# Side-chain swaps in a nanobody against ribosomal protein bS6

The target is small ribosomal subunit protein bS6 from unclassified Candidatus Gracilibacteria, possibly a single domain of it: MRQYELMMIVDPSLSAEDRTALVSEIETELSNVGAKIVETNHPGERELAYKIRGSLQGYYLLYTLEKESGDFLEAVKTFNIKPSIWRFMFVRTDA

The starting nanobody, numbered sequentially along its chain: DVQLQASGGGSVQAGGSLRLSCVASQNVSSAKYLGWYRQVPGSQRERVALILAGVTFYAGSVEGRFTISRDNAKNSIYLQMNNLKPEDSAVYYCRALYSSGYWGQGTQVTVSS

The two are predicted to dock like this:
Amino acid sequence: MRQYELMMIVDPSLSAEDRTALVSEIETELSNVGAKIVETNHPGERELAYKIRGSLQGYYLLYTLEKESGDFLEAVKTFNIKPSIWRFMFVRTDA
Amino acid sequence: DVQLQASGGGSVQAGGSLRLSCVASQNVSSAKYLGWYRQVPGSQRERVALILAGVTFYAGSVEGRFTISRDNAKNSIYLQMNNLKPEDSAVYYCRALYSSGYWGQGTQVTVSS
Repeated sequence: MRQYELMMIVDPSLSAEDRTALVSEIETELSNVGAKIVETNHPGERELAYKIRGSLQGYYLLYTLEKESGDFLEAVKTFNIKPSIWRFMFVRTDA
Repeated sequence: DVQLQASGGGSVQAGGSLRLSCVASQNVSSAKYLGWYRQVPGSQRERVALILAGVTFYAGSVEGRFTISRDNAKNSIYLQMNNLKPEDSAVYYCRALYSSGYWGQGTQVTVSS
């Protein structure tokens, strides 16, 4: 079992409904690639140090994940085509 | 190859303070991600603090007590730890992500009640 973190910045202008739908889509995709969400920490809207998509605000989503084996390539492809996901990174944290 | 040298750990009584330092062999200003993690034997490393896109984040158990910072001129990142508790006892590791991720060697923090 390997440990990872997923760190995301999403469009802060999403309505509460659209944000809930996006979060559900993200979490479904994590399940689809065999990742288990161990901890969720959604700090929410924060002032950025520099503009992203013309905005000085971003909405942060942070996840701690466990995954037995494999990679996140299919999740990366899915996240890259979603315009409301502005930045994301997977970071392995167990070694 | 980037090297991270952690220091500043030690033994303190509960309520005390420590400041951890981590000196990088490459400019910390070019890192995509800077953080501090901790690990107790038998457990996985847990994120304590991070800097991402210039914004700092903390684990709930340390928020209000710990502060991550960086000094670009000294190629260093710091963790100021105040009001320490016995449950903060762990090996603390700094991490920097450039094109690849690098860990410091760890520094032991022991908090006695």

All structures and outcomes here are computed predictions, untested by experiment.

1. If we introduce L97F into the starting binder, should we expect an improvement? Prediction: no, expect no meaningful change. In CDR3, Leu97 only grazes the target's Met89 and Val91. Phenylalanine rests against both, but the binder's Leu52 loses Met89, perhaps offsetting the gain. The starting design remains the baseline, the best so far.

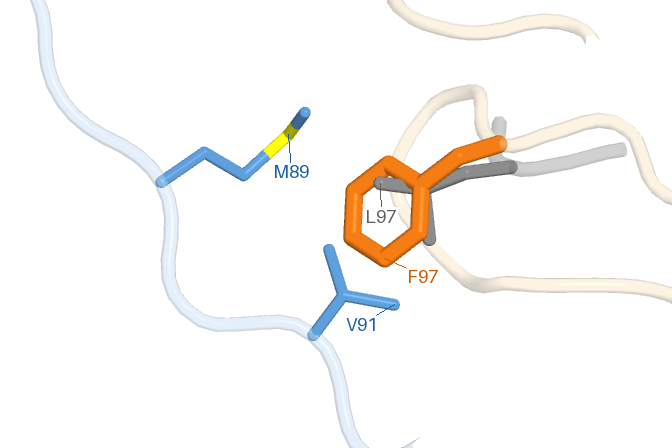
L97F beside Met89 and Val91, with the old side chain gray, the new one orange and target residues blue. Throughout, dashed lines are the polar contacts of just the one model drawn; only those that persist from model to model count as bonds in the text.

2. Do Y33H and T56K push affinity up or down? Prediction: sharply down. Tyr33 in CDR1 hydrogen-bonds to the target's Glu5 and lies against Met7, while Thr56 in CDR2 has no lasting contact. The variant has no reliable placement. Losing the tyrosine is the likelier cause, though the swaps are not separated.

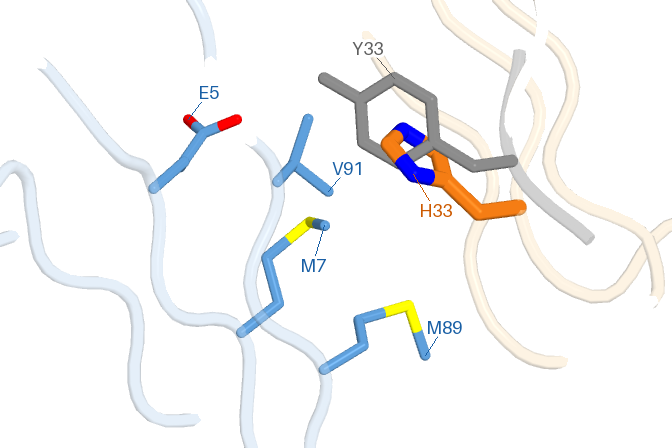
Y33H near the target's Glu5, Met7, Met89 and Val91.

3. Do G54A and F57R, both in CDR2, reduce affinity? Prediction: yes, greatly. Gly54 just brushes the target's Ala49, while Phe57 nestles against Pro43, Arg46, Tyr60 and Leu62. No dependable complex emerges. Arginine would bring positive charge to a largely hydrophobic patch beside another arginine.

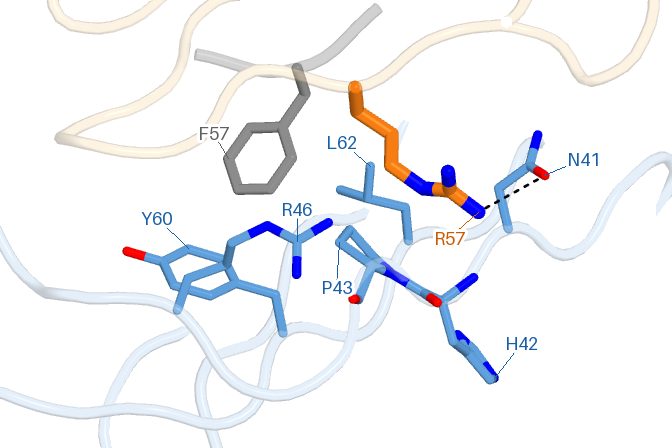
F57R near the target's Pro43, Arg46, Tyr60 and Leu62.

4. Should we expect A53V and V55L to improve the binder? Prediction: no, expect a decline. In CDR2, Ala53 touches the target's Tyr50 and shares a backbone hydrogen bond with Ala49, and Val55 leans on Arg46 and Tyr60. The variant's placement is uncertain; either larger side chain might crowd this close approach.

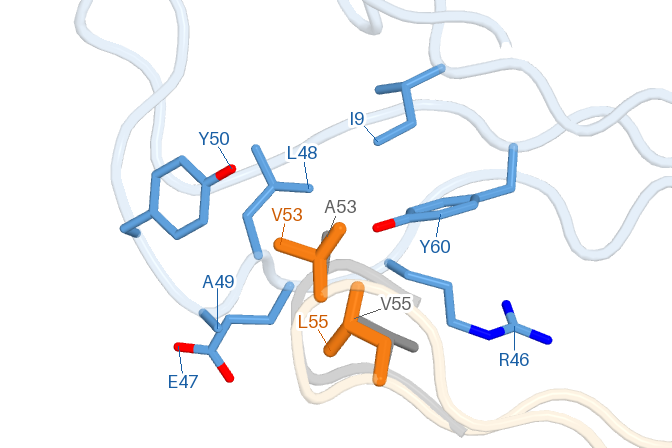
A53V and V55L near the target's Arg46, Ala49, Tyr50 and Tyr60.

5. Which way do V28I and V55L move affinity? Prediction: down. Val28 in CDR1 makes no consistent target contact, and again the binder cannot be placed reliably. Suspicion falls on Leu55, shared with the previous variant.

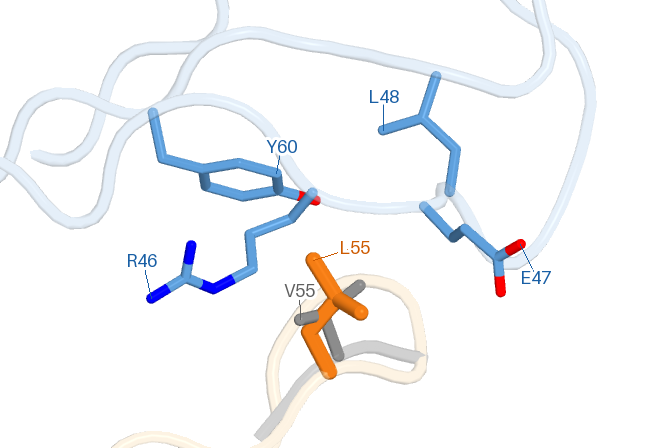
V55L near the target's Arg46, Leu48 and Tyr60.

6. Do L50E and L97M weaken binding? Prediction: yes, substantially. Leu50 in CDR2 covers the target's Met7, and Leu97 skims Met89 and Val91. No convincing arrangement results. Methionine is a mild change, whereas glutamate might bury a charge near the target's acidic Glu5.

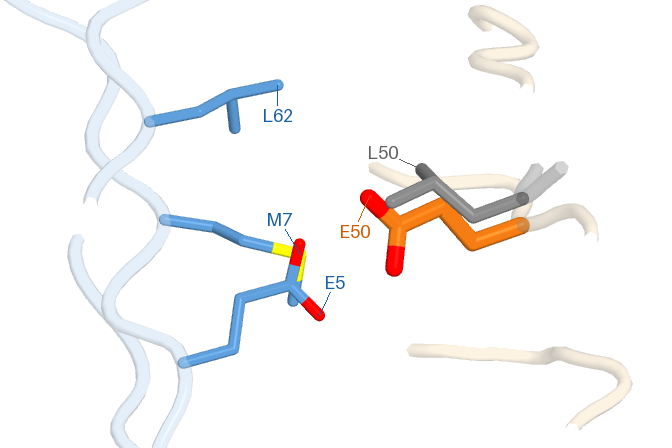
L50E near the target's Glu5, Met7 and Leu62.

7. If we introduce T56S and F57R, should the binder improve? Prediction: no, expect a steep decline. Thr56 has no regular contact to lose, but Phe57's ring no longer covers the target's Pro43 and Tyr60, and the complex is uncertain. Two large drops with different partners implicate Arg57.

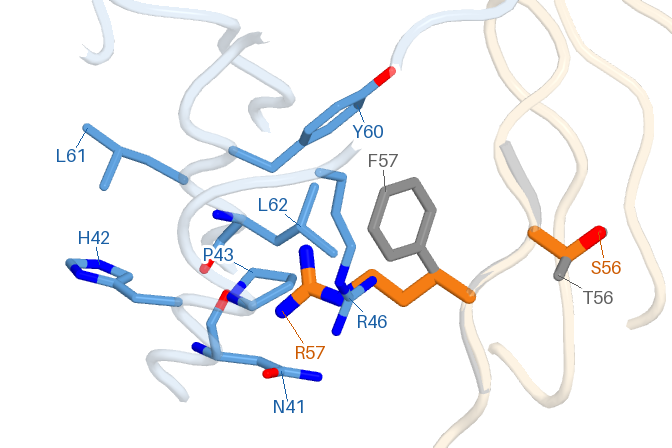
F57R and T56S, overlaid on the earlier design's pose, near the target's Pro43, Arg46 and Tyr60.

8. In your view, does Y33D push affinity up or down? Prediction: down. The binder has no dependable placement without Tyr33's contacts to the target's Glu5 and Met7. Like histidine, aspartate is probably too short and polar to replace it, and its charge may also repel Glu5.

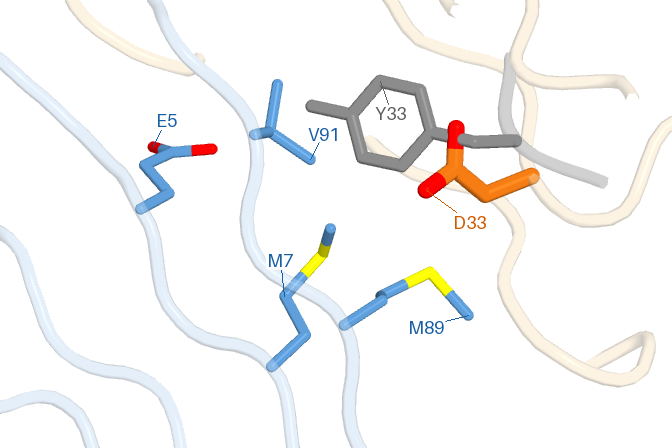
Y33D near the target's Glu5, Met7, Met89 and Val91.

9. Do L34I and R95L reduce affinity? Prediction: no, they raise it. Position 34 in CDR1 has no stable target contact either way. In CDR3, Arg95's hydrogen bond to the target's Arg92 backbone gives way to leucine packing on Val91. The binder's Leu97 settles onto Met89, though Phe57 loses Leu62. Better hydrophobic coverage may explain the gain, but neither swap is tested alone. Both enter the baseline.

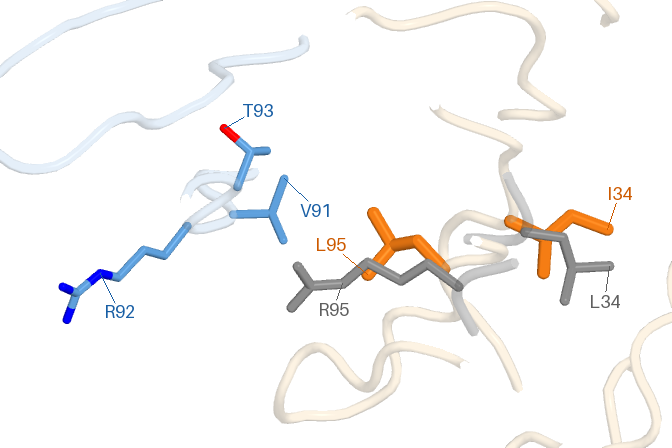
R95L and L34I, with the target's Val91, Arg92 and Thr93.

10. Should we expect A53D to improve the binder? Prediction: no, expect a decline. Aspartate touches the target's Ile9, hydrogen-bonds to Tyr50 and forms a salt bridge with Arg87, while the backbone bond to Ala49 disappears. These added contacts do not explain the drop; the site may simply favor a small residue.

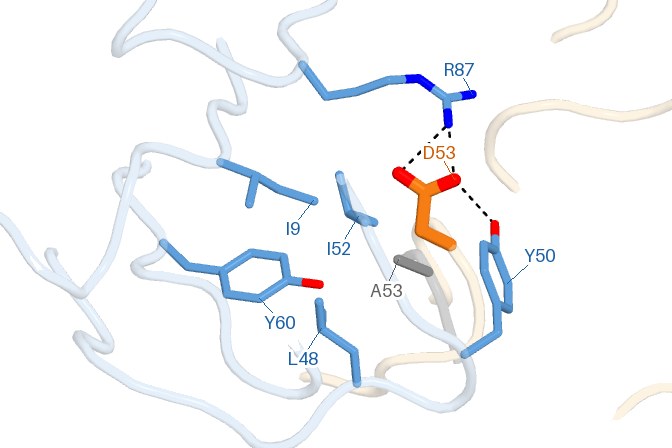
A53D near the target's Ile9, Tyr50 and Arg87.

11. Do V28I and K32E send affinity up or down? Prediction: up. In CDR1, Lys32 hardly reaches the target's Met89, whereas glutamate hydrogen-bonds to Tyr50 and forms a salt bridge with Arg87, packing against both. The binder's Tyr33 also gains Met89. Position 28 still has no lasting contact, so the charge match is the likelier cause. Both swaps join the baseline.

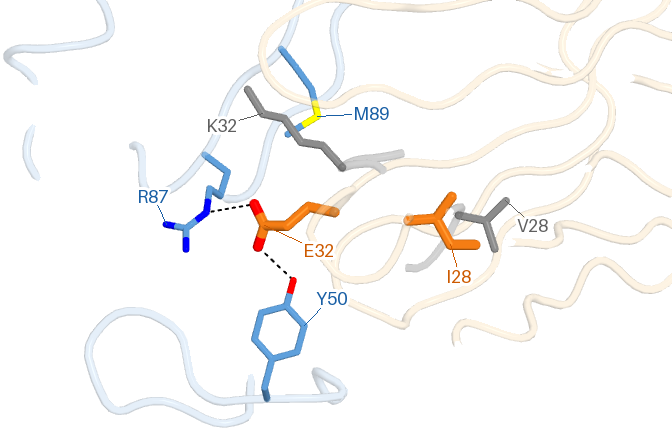
K32E and V28I, with the target's Tyr50, Arg87 and Met89.

12. Do E32K and V55L lower affinity? Prediction: yes, greatly. Restoring lysine removes the acid that pairs with the target's Arg87, and leucine replaces a valine fitted against Arg46, Leu48 and Tyr60. The variant has no reliable placement, and both swaps may contribute.

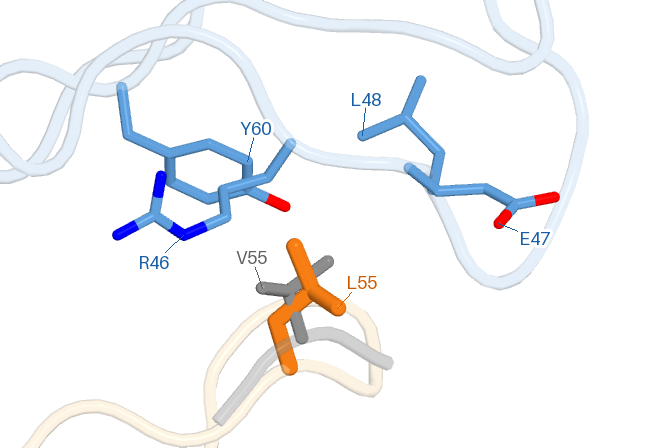
V55L beside the target's Arg46, Leu48 and Tyr60.

13. If we introduce V55L alone, should the binder improve? Prediction: no, expect a large decline. Leucine keeps the target's Arg46 and Tyr60 but loses Leu48. The binder's Leu52 also loses Ile9 and Met89, and Phe57 loses Arg46. One extra carbon seems enough to unseat neighboring CDR2 residues.

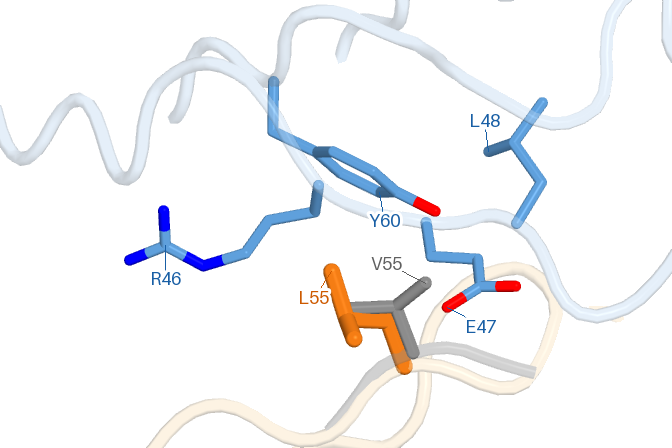
V55L with the target's Arg46, Glu47, Leu48 and Tyr60.

14. Which way do A53K and L97Y push affinity? Prediction: far down. Lys53 hydrogen-bonds to the target's Tyr50 but brings like charge close to Arg87, and the binder's Glu32 loses its bonds to both. Tyr97 adds Val91 to its Met89 contact. Since an aromatic at 97 was tolerated earlier, lysine is the stronger suspect.

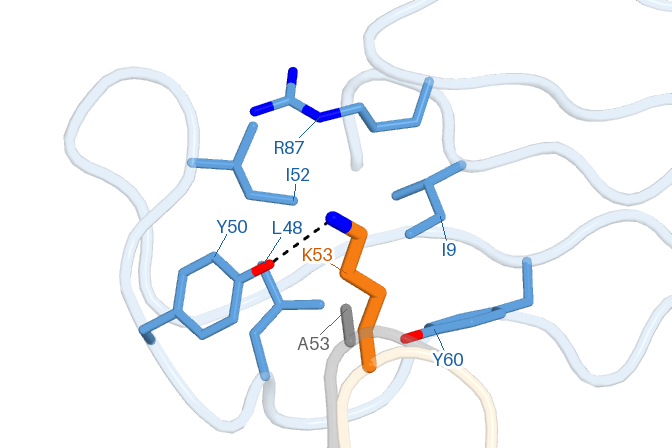
A53K near the target's Ile9, Tyr50 and Arg87.

15. Do A53Q and F57M reduce affinity? Prediction: yes, by a wide margin. Gln53 keeps the backbone bond to the target's Ala49, reaches Ile9 and Ile52, and hydrogen-bonds to Tyr50, which the binder's Glu32 loses. Met57 retains Pro43 and Tyr60 but not Arg46. Competition for Tyr50 and the missing ring could each matter.

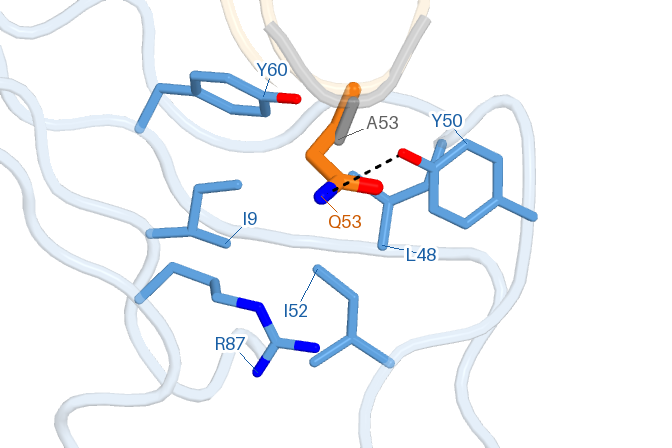
A53Q near the target's Ile9, Tyr50, Ile52 and Arg87.

16. Should we expect E32V to improve the binder? Prediction: no, expect a severe decline. Valine cannot make glutamate's bonds to the target's Tyr50 and Arg87, and merely brushes Tyr60. The binder's Tyr33 also loses Met7, and its framework Tyr37 loses a hydrogen bond to Glu5. Glu32 apparently helps position the whole interface.

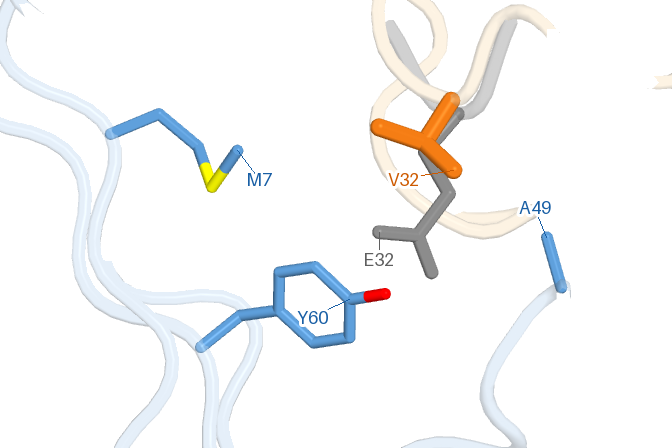
E32V, with the old binder overlaid on the new pose, near the target's Met7, Ala49 and Tyr60.

17. Does L52V push affinity up or down? Prediction: up. This CDR2 residue trades the target's Ile9 for Met7, keeping Met89, Tyr60 and its backbone hydrogen bond to Tyr60. The binder's Tyr33, Arg47 and Phe57 gain Val91, Leu62 and Met7 respectively, though Ala53 eases off Tyr50. The shorter side chain may let the surfaces sit closer. This variant becomes the baseline.

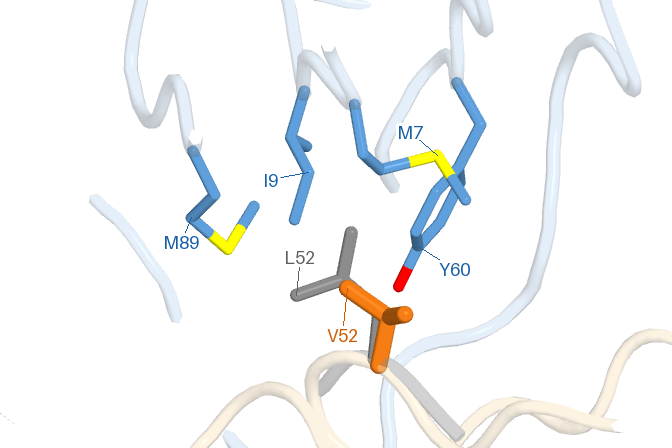
L52V near the target's Met7, Ile9, Tyr60 and Met89.

18. Do A53Y and V55K weaken binding? Prediction: yes, greatly. Where alanine makes only light contact, Tyr53 presses on the target's Ile9, Tyr50 and Met89 and hydrogen-bonds to Arg87, which loses its salt bridge with the binder's Glu32. Lys55 gives up Leu48 and Tyr60 and sits near the like-charged Arg46. Either disruption could be costly.

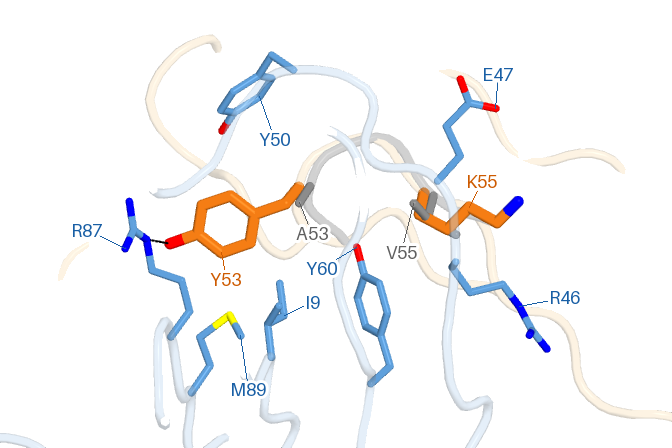
A53Y and V55K near the target's Arg46, Tyr50, Tyr60 and Arg87.

19. If we introduce V52L and A53V, should the binder improve? Prediction: no, expect a decline. Leu52 shifts from the target's Met7 back to Ile9. Val53 fills in against Ile9, Leu48, Tyr50 and Ile52 and bonds to Ala49 through its backbone, while the binder's Val55 loses Leu48. Undoing L52V may account for the drop, leaving Val53's share unclear.

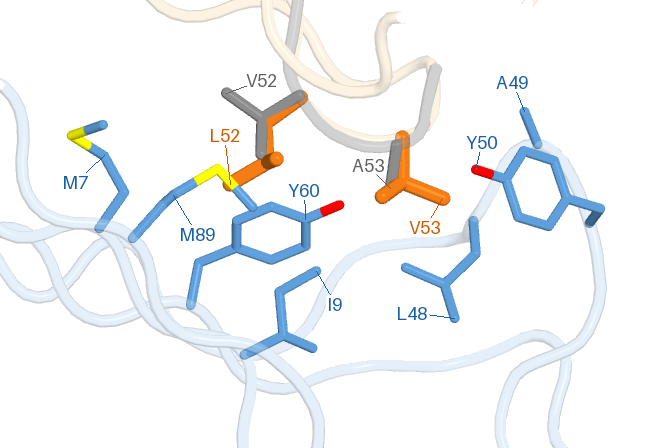
V52L and A53V near the target's Met7, Ile9, Leu48 and Tyr50.

The best design is variant 17, carrying V28I, K32E, L34I, L52V and R95L. It is predicted to be far better than the start, with a confidently modelled interface: DVQLQASGGGSVQAGGSLRLSCVASQNISSAEYIGWYRQVPGSQRERVALIVAGVTFYAGSVEGRFTISRDNAKNSIYLQMNNLKPEDSAVYYCLALYSSGYWGQGTQVTVSS

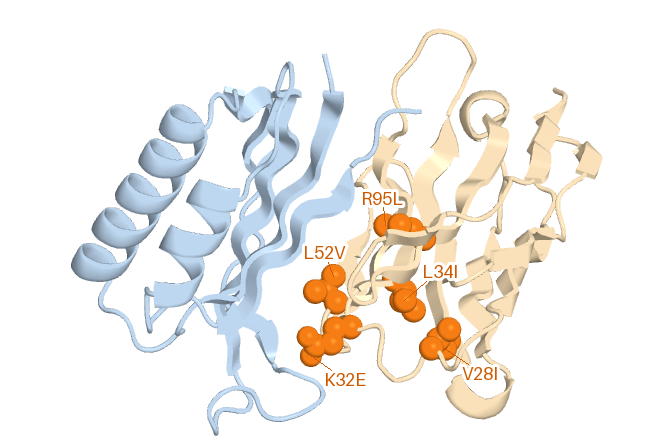
The final complex, with the target pale blue, the binder pale orange and side chains that differ from the start as orange spheres.

What does this target want from a binder? The predictions favor hydrophobic coverage of its strands at Met7, Tyr60, Met89 and Val91. The binder supplies this with aromatic rings at 33 and 57, compact valines at 52 and 55, and leucines at 95 and 97, where phenylalanine at 97 offered no advantage when tried. Polar contacts flank this patch: the binder's Glu32 holds the target's Tyr50 and Arg87, while framework Tyr37 and Arg47 engage the target's Glu5.

The predictions disfavor positive charge near the target's Arg46 or Arg87, acids at binder positions 33 and probably 50, and extra bulk at 52 or 55. Alanine looks safest at 53: every variant with a larger residue there fares worse, even when it makes more contacts, although only aspartate is tested alone.